Designing a minibinder against peptidoglycan-associated lipoprotein

The target is peptidoglycan-associated lipoprotein from Pseudomonadota: MRTIKALAAMAMMLVIAACSSNQQEQAAGASTTVTPGSVADFRQNVGDRVFFDTDMSNIREDGRQTLTRQAEWLKKYTNYQITIAGHCDERGTREYNLALGERRANAAKQYLVAQGIPAQRIQTISYGKERPDPVGSDEAAWARNRRAVTELQ

The starting design is a helical minibinder of 76 residues: MTANQIRHKFLKLIIELIEEGDSEEYVEMYEELRDIKDPKKLKKVFKKFFKKSKKLKKLFKKQAKKDGIKASEYIN

Structure prediction before any mutation:
Amino acid sequence: MRTIKALAAMAMMLVIAACSSNQQEQAAGASTTVTPGSVADFRQNVGDRVFFDTDMSNIREDGRQTLTRQAEWLKKYTNYQITIAGHCDERGTREYNLALGERRANAAKQYLVAQGIPAQRIQTISYGKERPDPVGSDEAAWARNRRAVTELQ
Amino acid sequence: MTANQIRHKFLKLIIELIEEGDSEEYVEMYEELRDIKDPKKLKKVFKKFFKKSKKLKKLFKKQAKKDGIKASEYIN
């Protein structure tokens, strides 16, 4: 807008309010919409799940980044016991997917242990293909179902 | 060792049996044991499973000895 010079003075007052109170308060307000150390904080600000390629149980690079954030958070909030639930997409037998889910959960556990979380804080479990989130028979749904989910207790 | 920790050790043994081949039966055992909400029911379910599978009973006895768990509480 052509009033940028008059706006520069008002924007300076707005920027001072935004920098010292509004922008910092908005960042702090975003933090205060979810209680630090809560399950909601973990799910929204850290990420509770990592994803896998078809038939794989190795941790991808994006999964390593998420699990590193989880480990940092879990070191700060030591009152939680942790269950990592392994999941698969619908393809394959129940037997195959139950074992694959366990391998996925264990891979995530091993990563957290390597990051300094005590092994006795972490249990693993497998739901195989029996807990879809989301339900669907396409690659978009399958990709979301190939997951390990860190559940706080 | 808590009852839940013993459950998770048992679940891992069942996974080993599933991976050795065959087991609609072991899948059913896994799902039943996994989904128990009342820890007081765990010993009863362990005893039922030991009657169904000598292989699982052997594996659990070996693991319990290794871990210092009184296997007799879960077998008899």
């Amino acid at each position: 807008m052509r009033t940028i010079k008059a706006l520069a003075a008002m924007a300076m007052m707005l920027v001072i309010a935004a920098c010292s109170s509004n922008q910092q308060e908005q960042a702090a307000g975003a933090s205060t919409t979810v209680t630090p150390g809560s399950v909601a904080d973990f799910r929204q600000n850290v990420g509770d799940r990592v994803f896998f390629d078809t038939d794989m149980s190795n941790i991808r690079e994006d999964g390593r980044q998420t699990l590193t954030r989880q480990a940092e958070w879990l070191k700060k909030y030591t009152n939680y016991q942790i269950t990592i639930a392994g999941h698969c997409d619908e393809r394959g037998t129940r037997e195959y997917n139950l074992a694959l889910g366990e391998r996925r959960a264990n891979a995530a556990k091993q990563y957290l242990v390597a990051q300094g979380i005590p092994a006795q804080r972490i249990q693993t479990i497998s739901y195989g293909k029996e807990r879809p989130d989301p339900v669907g028979s396409d690659e978009a749904a399958w990709a979301r179902n190939r997951r390990a989910v860190t559940e706080l207790q | 060792m808590t009852a839940n920790q013993i459950r998770h050790k048992f679940l891992k043994l069942i996974i080993e049996l599933i991976e050795e081949g065959d087991s609609e039966e072991y899948v059913e055992m896994y799902e039943e044991l996994r989904d128990i909400k009342d820890p007081k029911k765990l010993k009863k379910v362990f005893k039922k499973f030991f009657k169904k599978s000598k292989k699982l009973k052997k594996l659990f006895k070996k693991q319990a000895k290794k871990d210092g768990i009184k296997a007799s509480e879960y077998i008899n």

The site on the target has a helical part, including R94, E95, L98, A99, E102 and R103, a strand running from Q123 to S126, and the loop residues Y127, E130 and R131. The binder meets it mainly with its first two helices. Throughout, residues numbered up to 76 are the binder's and higher numbers are the target's. None of these binders has been made or assayed, so all structures and effects on binding are computed. Each mutant is built on the running best and compared with it.

We begin with R7→K + H8→F, both in helix 1. R7 has no stable contact with the target, while H8 rests on Q123 and hydrogen-bonds to the backbone of T124. The pair is expected to enhance affinity and becomes the running best. K7 still makes no stable contact. F8 gives up the hydrogen bond but covers I125 as well as Q123. A nonpolar ring should suit an exposed isoleucine, which makes F8 the likelier cause, although the two changes are not tested apart.

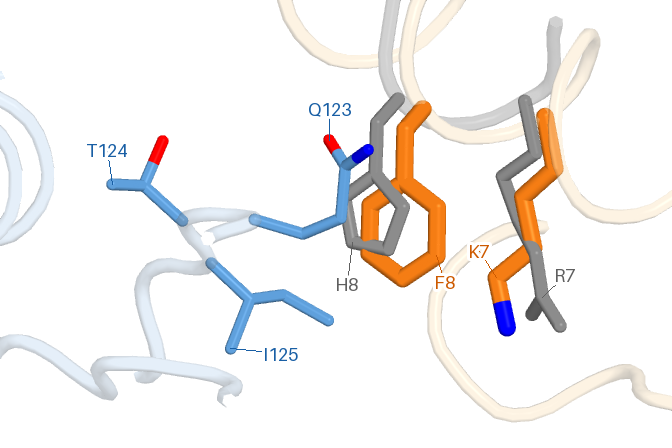
H8→F + R7→K with target Q123, T124 and I125; in the close-ups, old side chains are gray, new ones orange and target residues blue. These views use one predicted model apiece and draw its polar contacts as dashes; some don't hold up in repeat predictions, and the text doesn't count them.

Next comes E19→L + Y30→H. In helix 1, E19 lies against A99 and forms a salt bridge with R103. In helix 2, Y30 covers L98 and S126 and hydrogen-bonds to the S126 backbone. The result is a large predicted loss. L19 keeps A99 but cannot pair with arginine, H30 retains only L98, and binder R34 also loses its hydrogen bond to the S126 backbone. Losing the charge pair, loosening the hold on the strand, or both could be responsible.

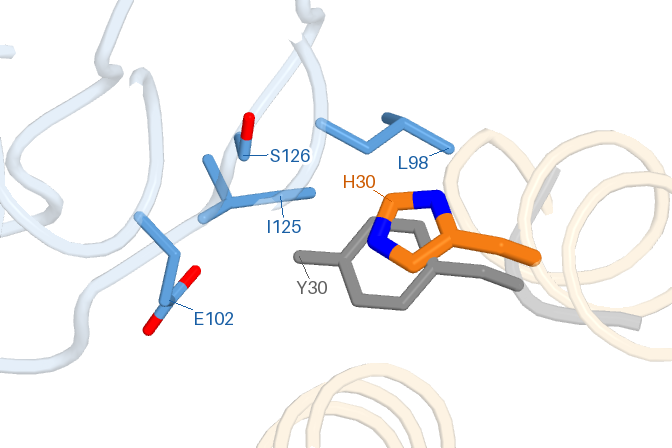
Y30→H with target L98, E102, I125 and S126.

L11→M + E19→A alters two helix 1 residues: the leucine that sits on I125, and the glutamate that meets A99 and R103. This mutant is expected to reduce affinity. M11 still reaches I125, but A19 only grazes A99 and the salt bridge is gone. Elsewhere, binder I15 picks up A99 and R34 slips off I125. The missing charge pair is a plausible cause, though methionine may contribute.

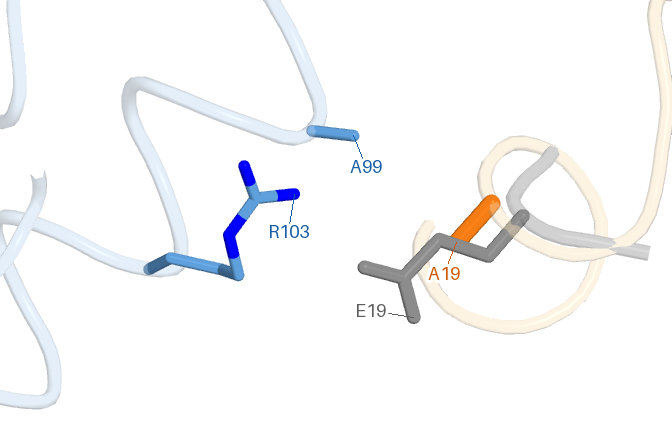
E19→A with target A99 and R103.

In E19→W + D35→M, both original residues form salt bridges, E19 with R103 and D35, in the loop after helix 2, with R131. A large predicted loss follows. W19 lies against A99 and R103, while M35 hardly reaches R131. Packing against an arginine apparently does not make up for the lost charge pairs. Leucine, alanine and tryptophan at position 19 all point toward keeping the acid, but each comes with a second change.

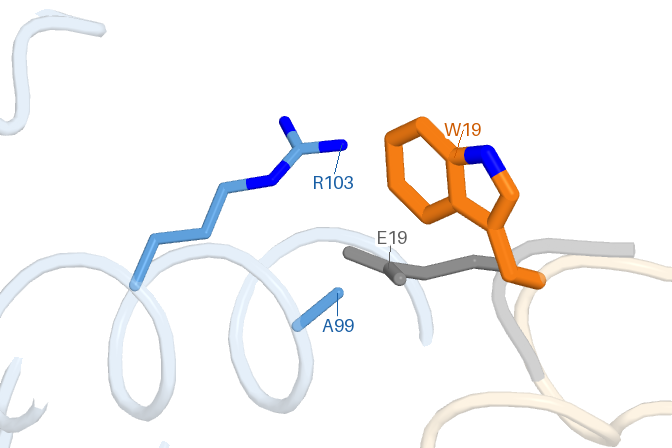
E19→W with target A99 and R103.

Now consider F10→V + V27→A. F10, in helix 1, has no lasting target contact, and V27, in helix 2, sits against R94, E95 and L98. Here there is a predicted gain, and the mutant becomes the running best. V10 remains out of contact, and A27 keeps R94 and E95 but not L98. Around it, binder E28 gains a salt bridge with R94, E31 packs against that arginine, and I15 reaches A99. The smaller alanine may let the helices settle closer to the target, though an indirect effect of V10 cannot be excluded.

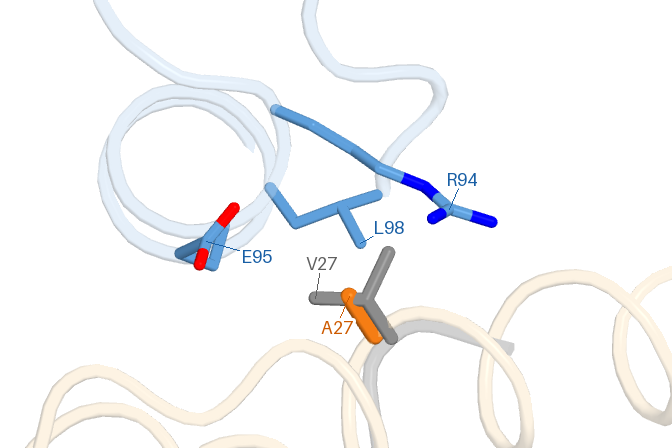
V27→A with target R94, E95 and L98.

D22→P + E31→I changes a residue in the loop between the first two helices and another in helix 2. D22 rests against E95. E31 packs and forms a salt bridge with R94, but also lies near the like charge of E130. Predicted affinity is about the same, so the running best stays. P22 scarcely meets E95, while I31 contacts R94, L98 and E130. Binder R34 now pairs with E130, and A27 loses R94. Nonpolar packing and relief from repulsion may balance the lost salt bridge.

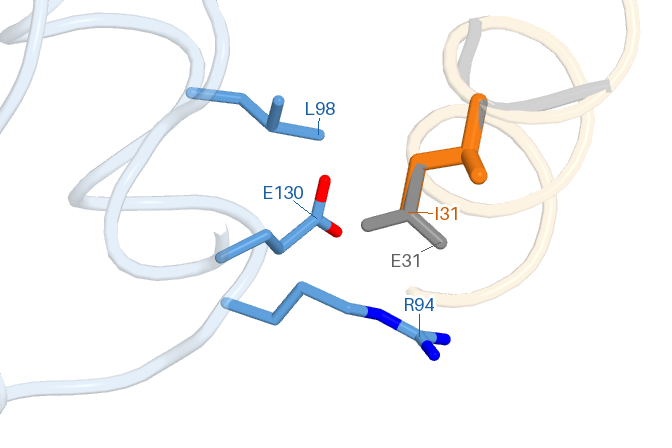
E31→I with target R94, L98 and E130.

E31→I + L42→T again replaces the glutamate between R94 and E130, this time with a helix 3 leucine that has no stable target contact. No real change in affinity is expected. I31 makes the same contacts as before, R34 again pairs with E130, and T42 stays off the target. Binder D35 loses its salt bridge with R131 and lies near E130 instead, which suggests that this bridge is dispensable, at least when R34 gains one.

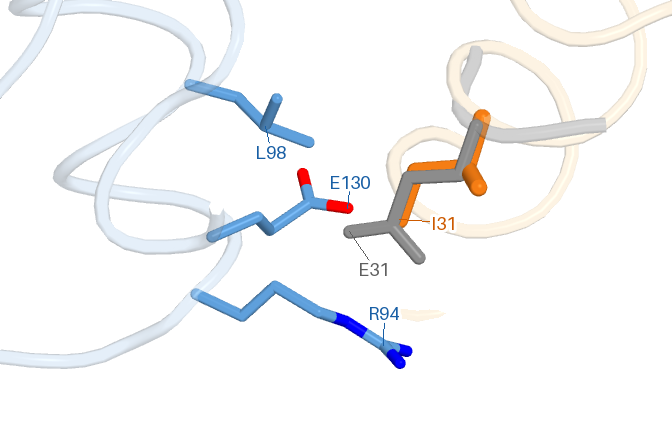
E31→I with target R94, L98 and E130.

E16→Q + K54→P changes helices 1 and 4 at residues that make no steady contact with the target. The prediction is essentially unchanged, and the mutant is not kept. Neither new residue engages the target, which probably explains the indifference. Proline usually disrupts helices, however, so this result should not be read as evidence that it is harmless to folding.

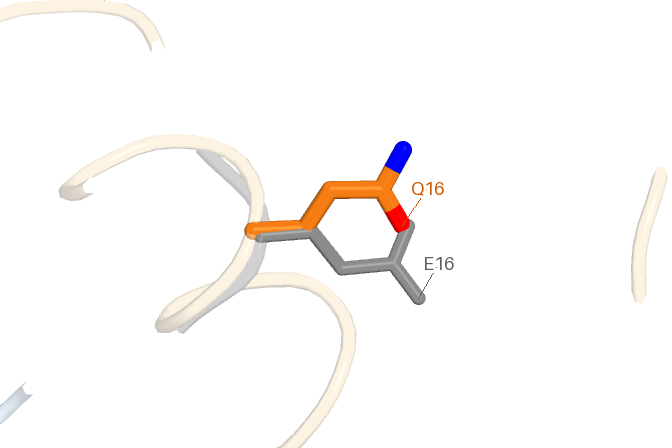
E16→Q, with no target residue near enough to be drawn.

E16→Q + E31→I combines a change at a noncontacting position with replacement of the acid that pairs with R94. There is neither a predicted gain nor a predicted loss. Q16 stays clear of the target, I31 meets R94, L98 and E130, R34 pairs with E130, and A27 lets go of R94. With the same result beside different partners, isoleucine looks like an even trade for glutamate at position 31.

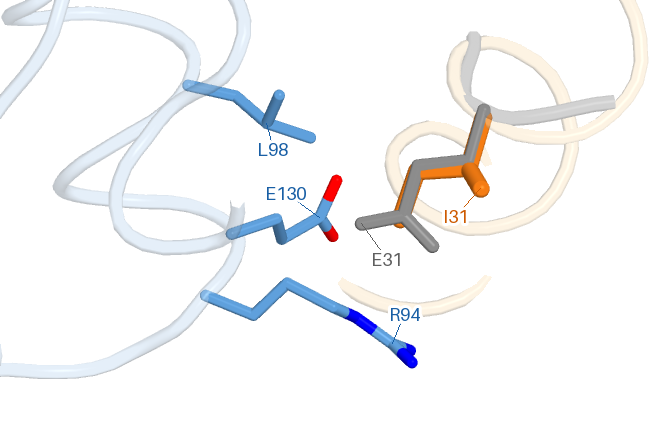
E31→I with target R94, L98 and E130.

In I18→Q + D35→Q, the helix 1 isoleucine lies against E95 and the loop aspartate pairs with R131. These changes are expected to reduce affinity sharply. Q18 still contacts E95 and even hydrogen-bonds to its backbone, while Q35 leaves the target. Binder Y30 gains a hydrogen bond to E102, but A27 loses R94 and E24 comes close to the like-charged E95. Since the R131 bridge was lost earlier at no evident cost, suspicion falls on position 18, where a new hydrogen bond may not repay burying a polar group. The share of Q35 remains unknown.

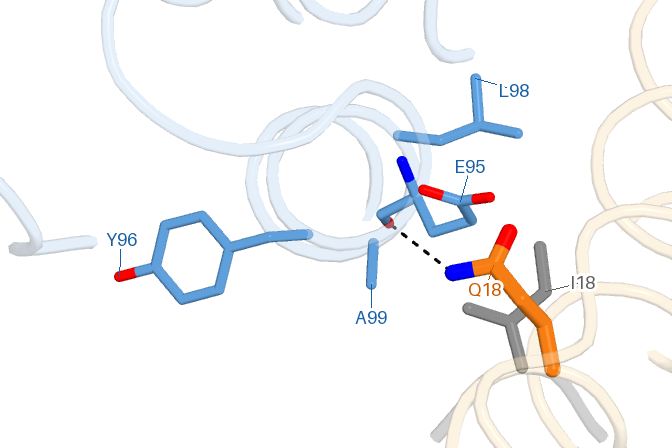
I18→Q with target E95, Y96, L98 and A99.

L11→T + E24→R replaces the leucine on I125 and a helix 2 glutamate that forms a salt bridge with R94. The predicted loss is large. T11 only brushes E102, and R24 only brushes E95. The effects spread, as binder F8 loses Q123 and I125, and I15 loses L98. Threonine is probably too short to support this nonpolar cluster, and arginine removes a charge pair while adding positive charge near R94.

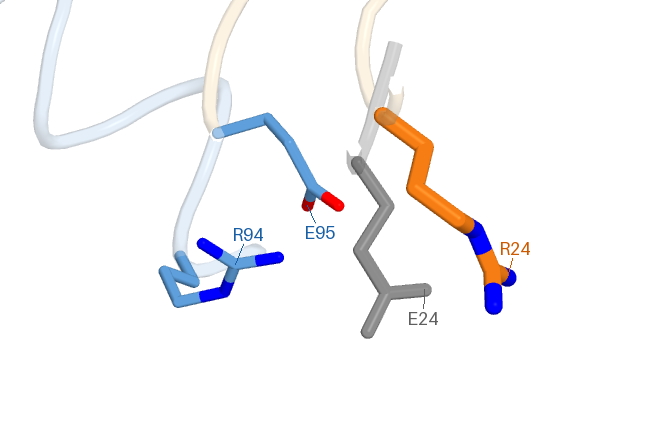
E24→R with target R94 and E95.

E16→Q + L42→T involves two helix residues with no regular target contact. Affinity is expected to stay about level, and the running best is retained. Neither replacement reaches the target. Binder E31 shifts its packing from R94 to E130, and R34 pairs with E130. That salt bridge can evidently form without I31, and it does not by itself signal a better design.

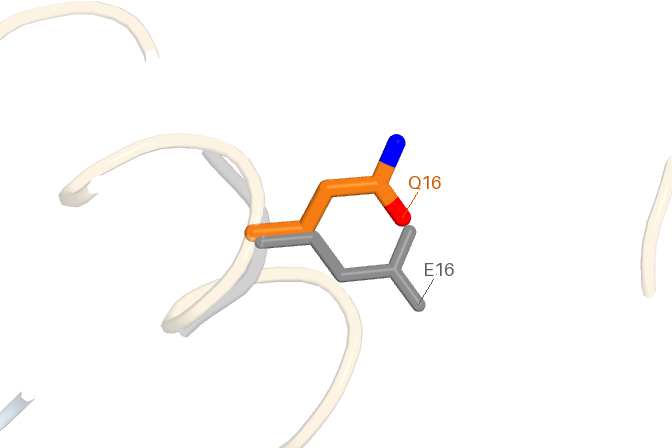
E16→Q, which has no target residue close enough to show.

With L11→Q + E28→M, we change the leucine on I125 and another helix 2 partner of R94. This brings a large predicted loss. Q11 makes only marginal contact with I125, M28 only marginal contact with R94, and binder F8 loses I125 too. As in the threonine mutant, a polar residue at position 11 seems to unsettle its aromatic neighbor, but the missing salt bridge may also count.

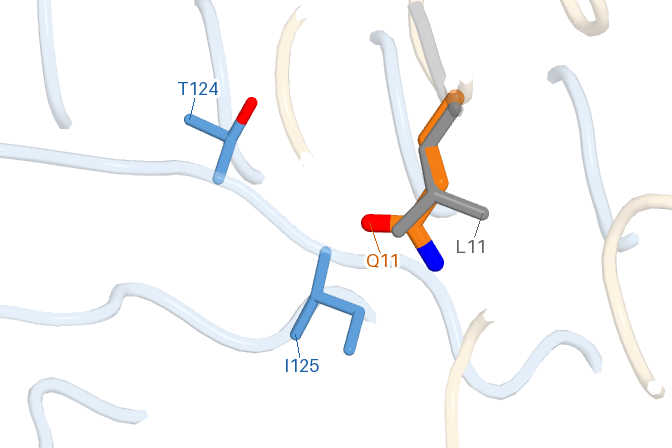
L11→Q with target T124 and I125.

I15→R + A27→E changes the middle of the binding face. I15, in helix 1, lies across L98, A99 and E102, and A27 sits against R94 and E95. The mutant is expected to reduce affinity greatly. No reliable bound arrangement emerges, so we cannot describe new contacts. Long, charged side chains probably fit poorly in these closely packed places, even with opposite charges nearby, and either could be enough to disrupt the complex.

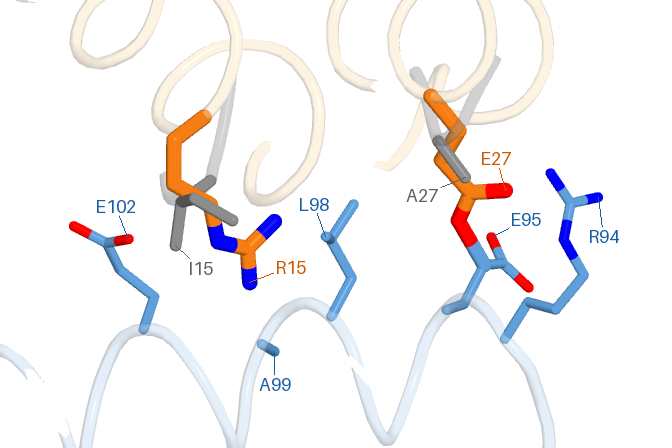
I15→R + A27→E with target R94, E95, L98, A99 and E102.

Y30→F + E31→K alters neighbors in helix 2: the tyrosine that covers L98 and bonds to the S126 backbone, and the glutamate paired with R94. A large loss is predicted. F30 keeps its packing on L98 and S126 but, lacking the hydroxyl, makes no hydrogen bond. K31 contacts L98 and E130 while placing a positive charge near R94. Binder L11 also loses I125, A27 loses R94, and D35 loses R131. Isoleucine showed that position 31 can do without an acid, so repulsion from lysine or the lost hydrogen bond is the likelier explanation.

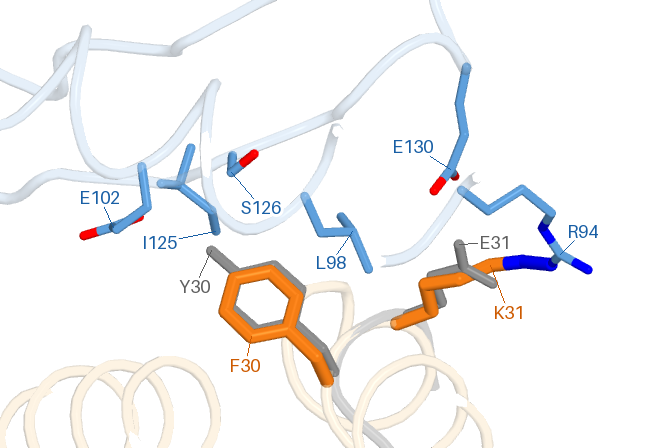
E31→K + Y30→F with target R94, L98, E102, I125, S126 and E130.

F8→L + L11→I changes both helix 1 residues that cover I125, with F8 also resting on Q123. The outcome is a large predicted loss. L8 retains only Q123, and I11 leaves I125 to skim E102. Binder I15 loses L98, and both A27 and E28 lose R94. Both replacements are hydrophobic, so shape appears to matter: leucine lacks the ring's reach, and isoleucine branches closer to the backbone than leucine does.

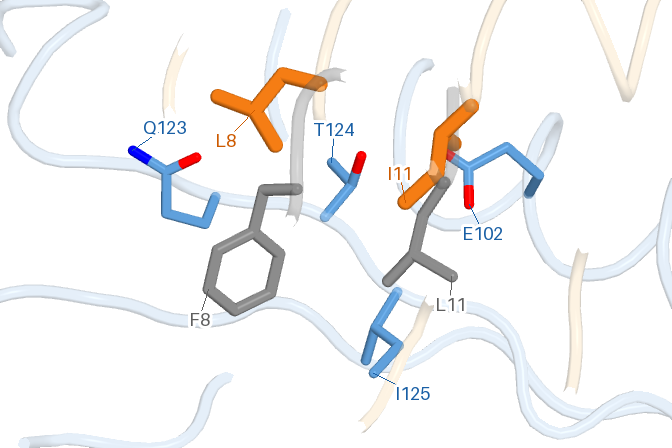
F8→L + L11→I with target E102, Q123, T124 and I125.

F8→I + E24→Q replaces the ring on Q123 and I125 along with an acid paired to R94. It is expected to reduce affinity. I8 holds Q123 but misses I125, and Q24 has only a faint contact with E95. R34 pairs with E130, without rescuing the design. Shorter reach at position 8 and the lost salt bridge are both plausible causes.

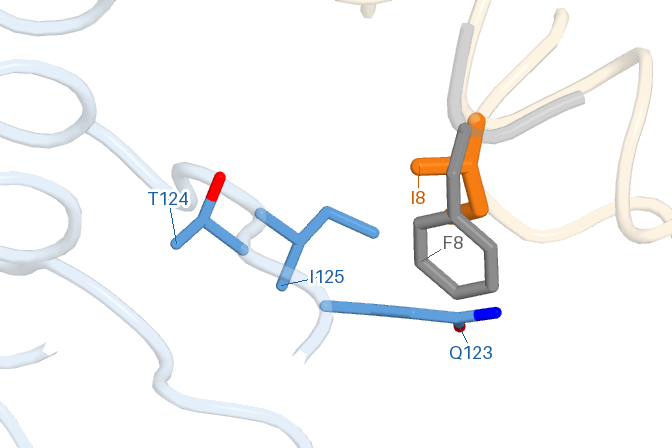
F8→I with target Q123, T124 and I125.

The best design overall carries R7→K + H8→F + F10→V + V27→A. It shows a large predicted gain over the start, with a confidently modelled interface. Its sequence is: MTANQIKFKVLKLIIELIEEGDSEEYAEMYEELRDIKDPKKLKKVFKKFFKKSKKLKKLFKKQAKKDGIKASEYIN

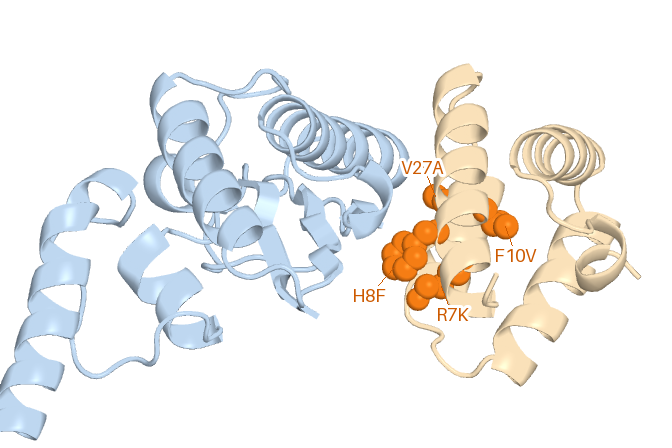
The final complex, with the target pale blue, the binder pale orange and side chains that differ from the start as orange spheres.

What does this target want? Because the changes come in pairs, preferences at single positions are inferences. The predictions favor nonpolar side chains of the right shape along helix 1: phenylalanine at 8 and leucine at 11 over target I125, isoleucine at 15 over L98 and A99, and isoleucine at 18 against E95. In helix 2, they favor a small alanine at 27 and a tyrosine at 30, which joins binder R34 in hydrogen-bonding to the S126 backbone.

Around this core, the predictions favor acids facing the target's arginines, with E19 opposite R103 and E24 and E28 opposite R94. Position 31 accepts glutamate or isoleucine, the case for D35 is less certain, and positions 16 and 42 tolerate the changes tried. The modelled results argue against polar or beta-branched residues at 11, smaller aliphatic residues at 8, long charged side chains at 15 and 27, and positive charges near target R94.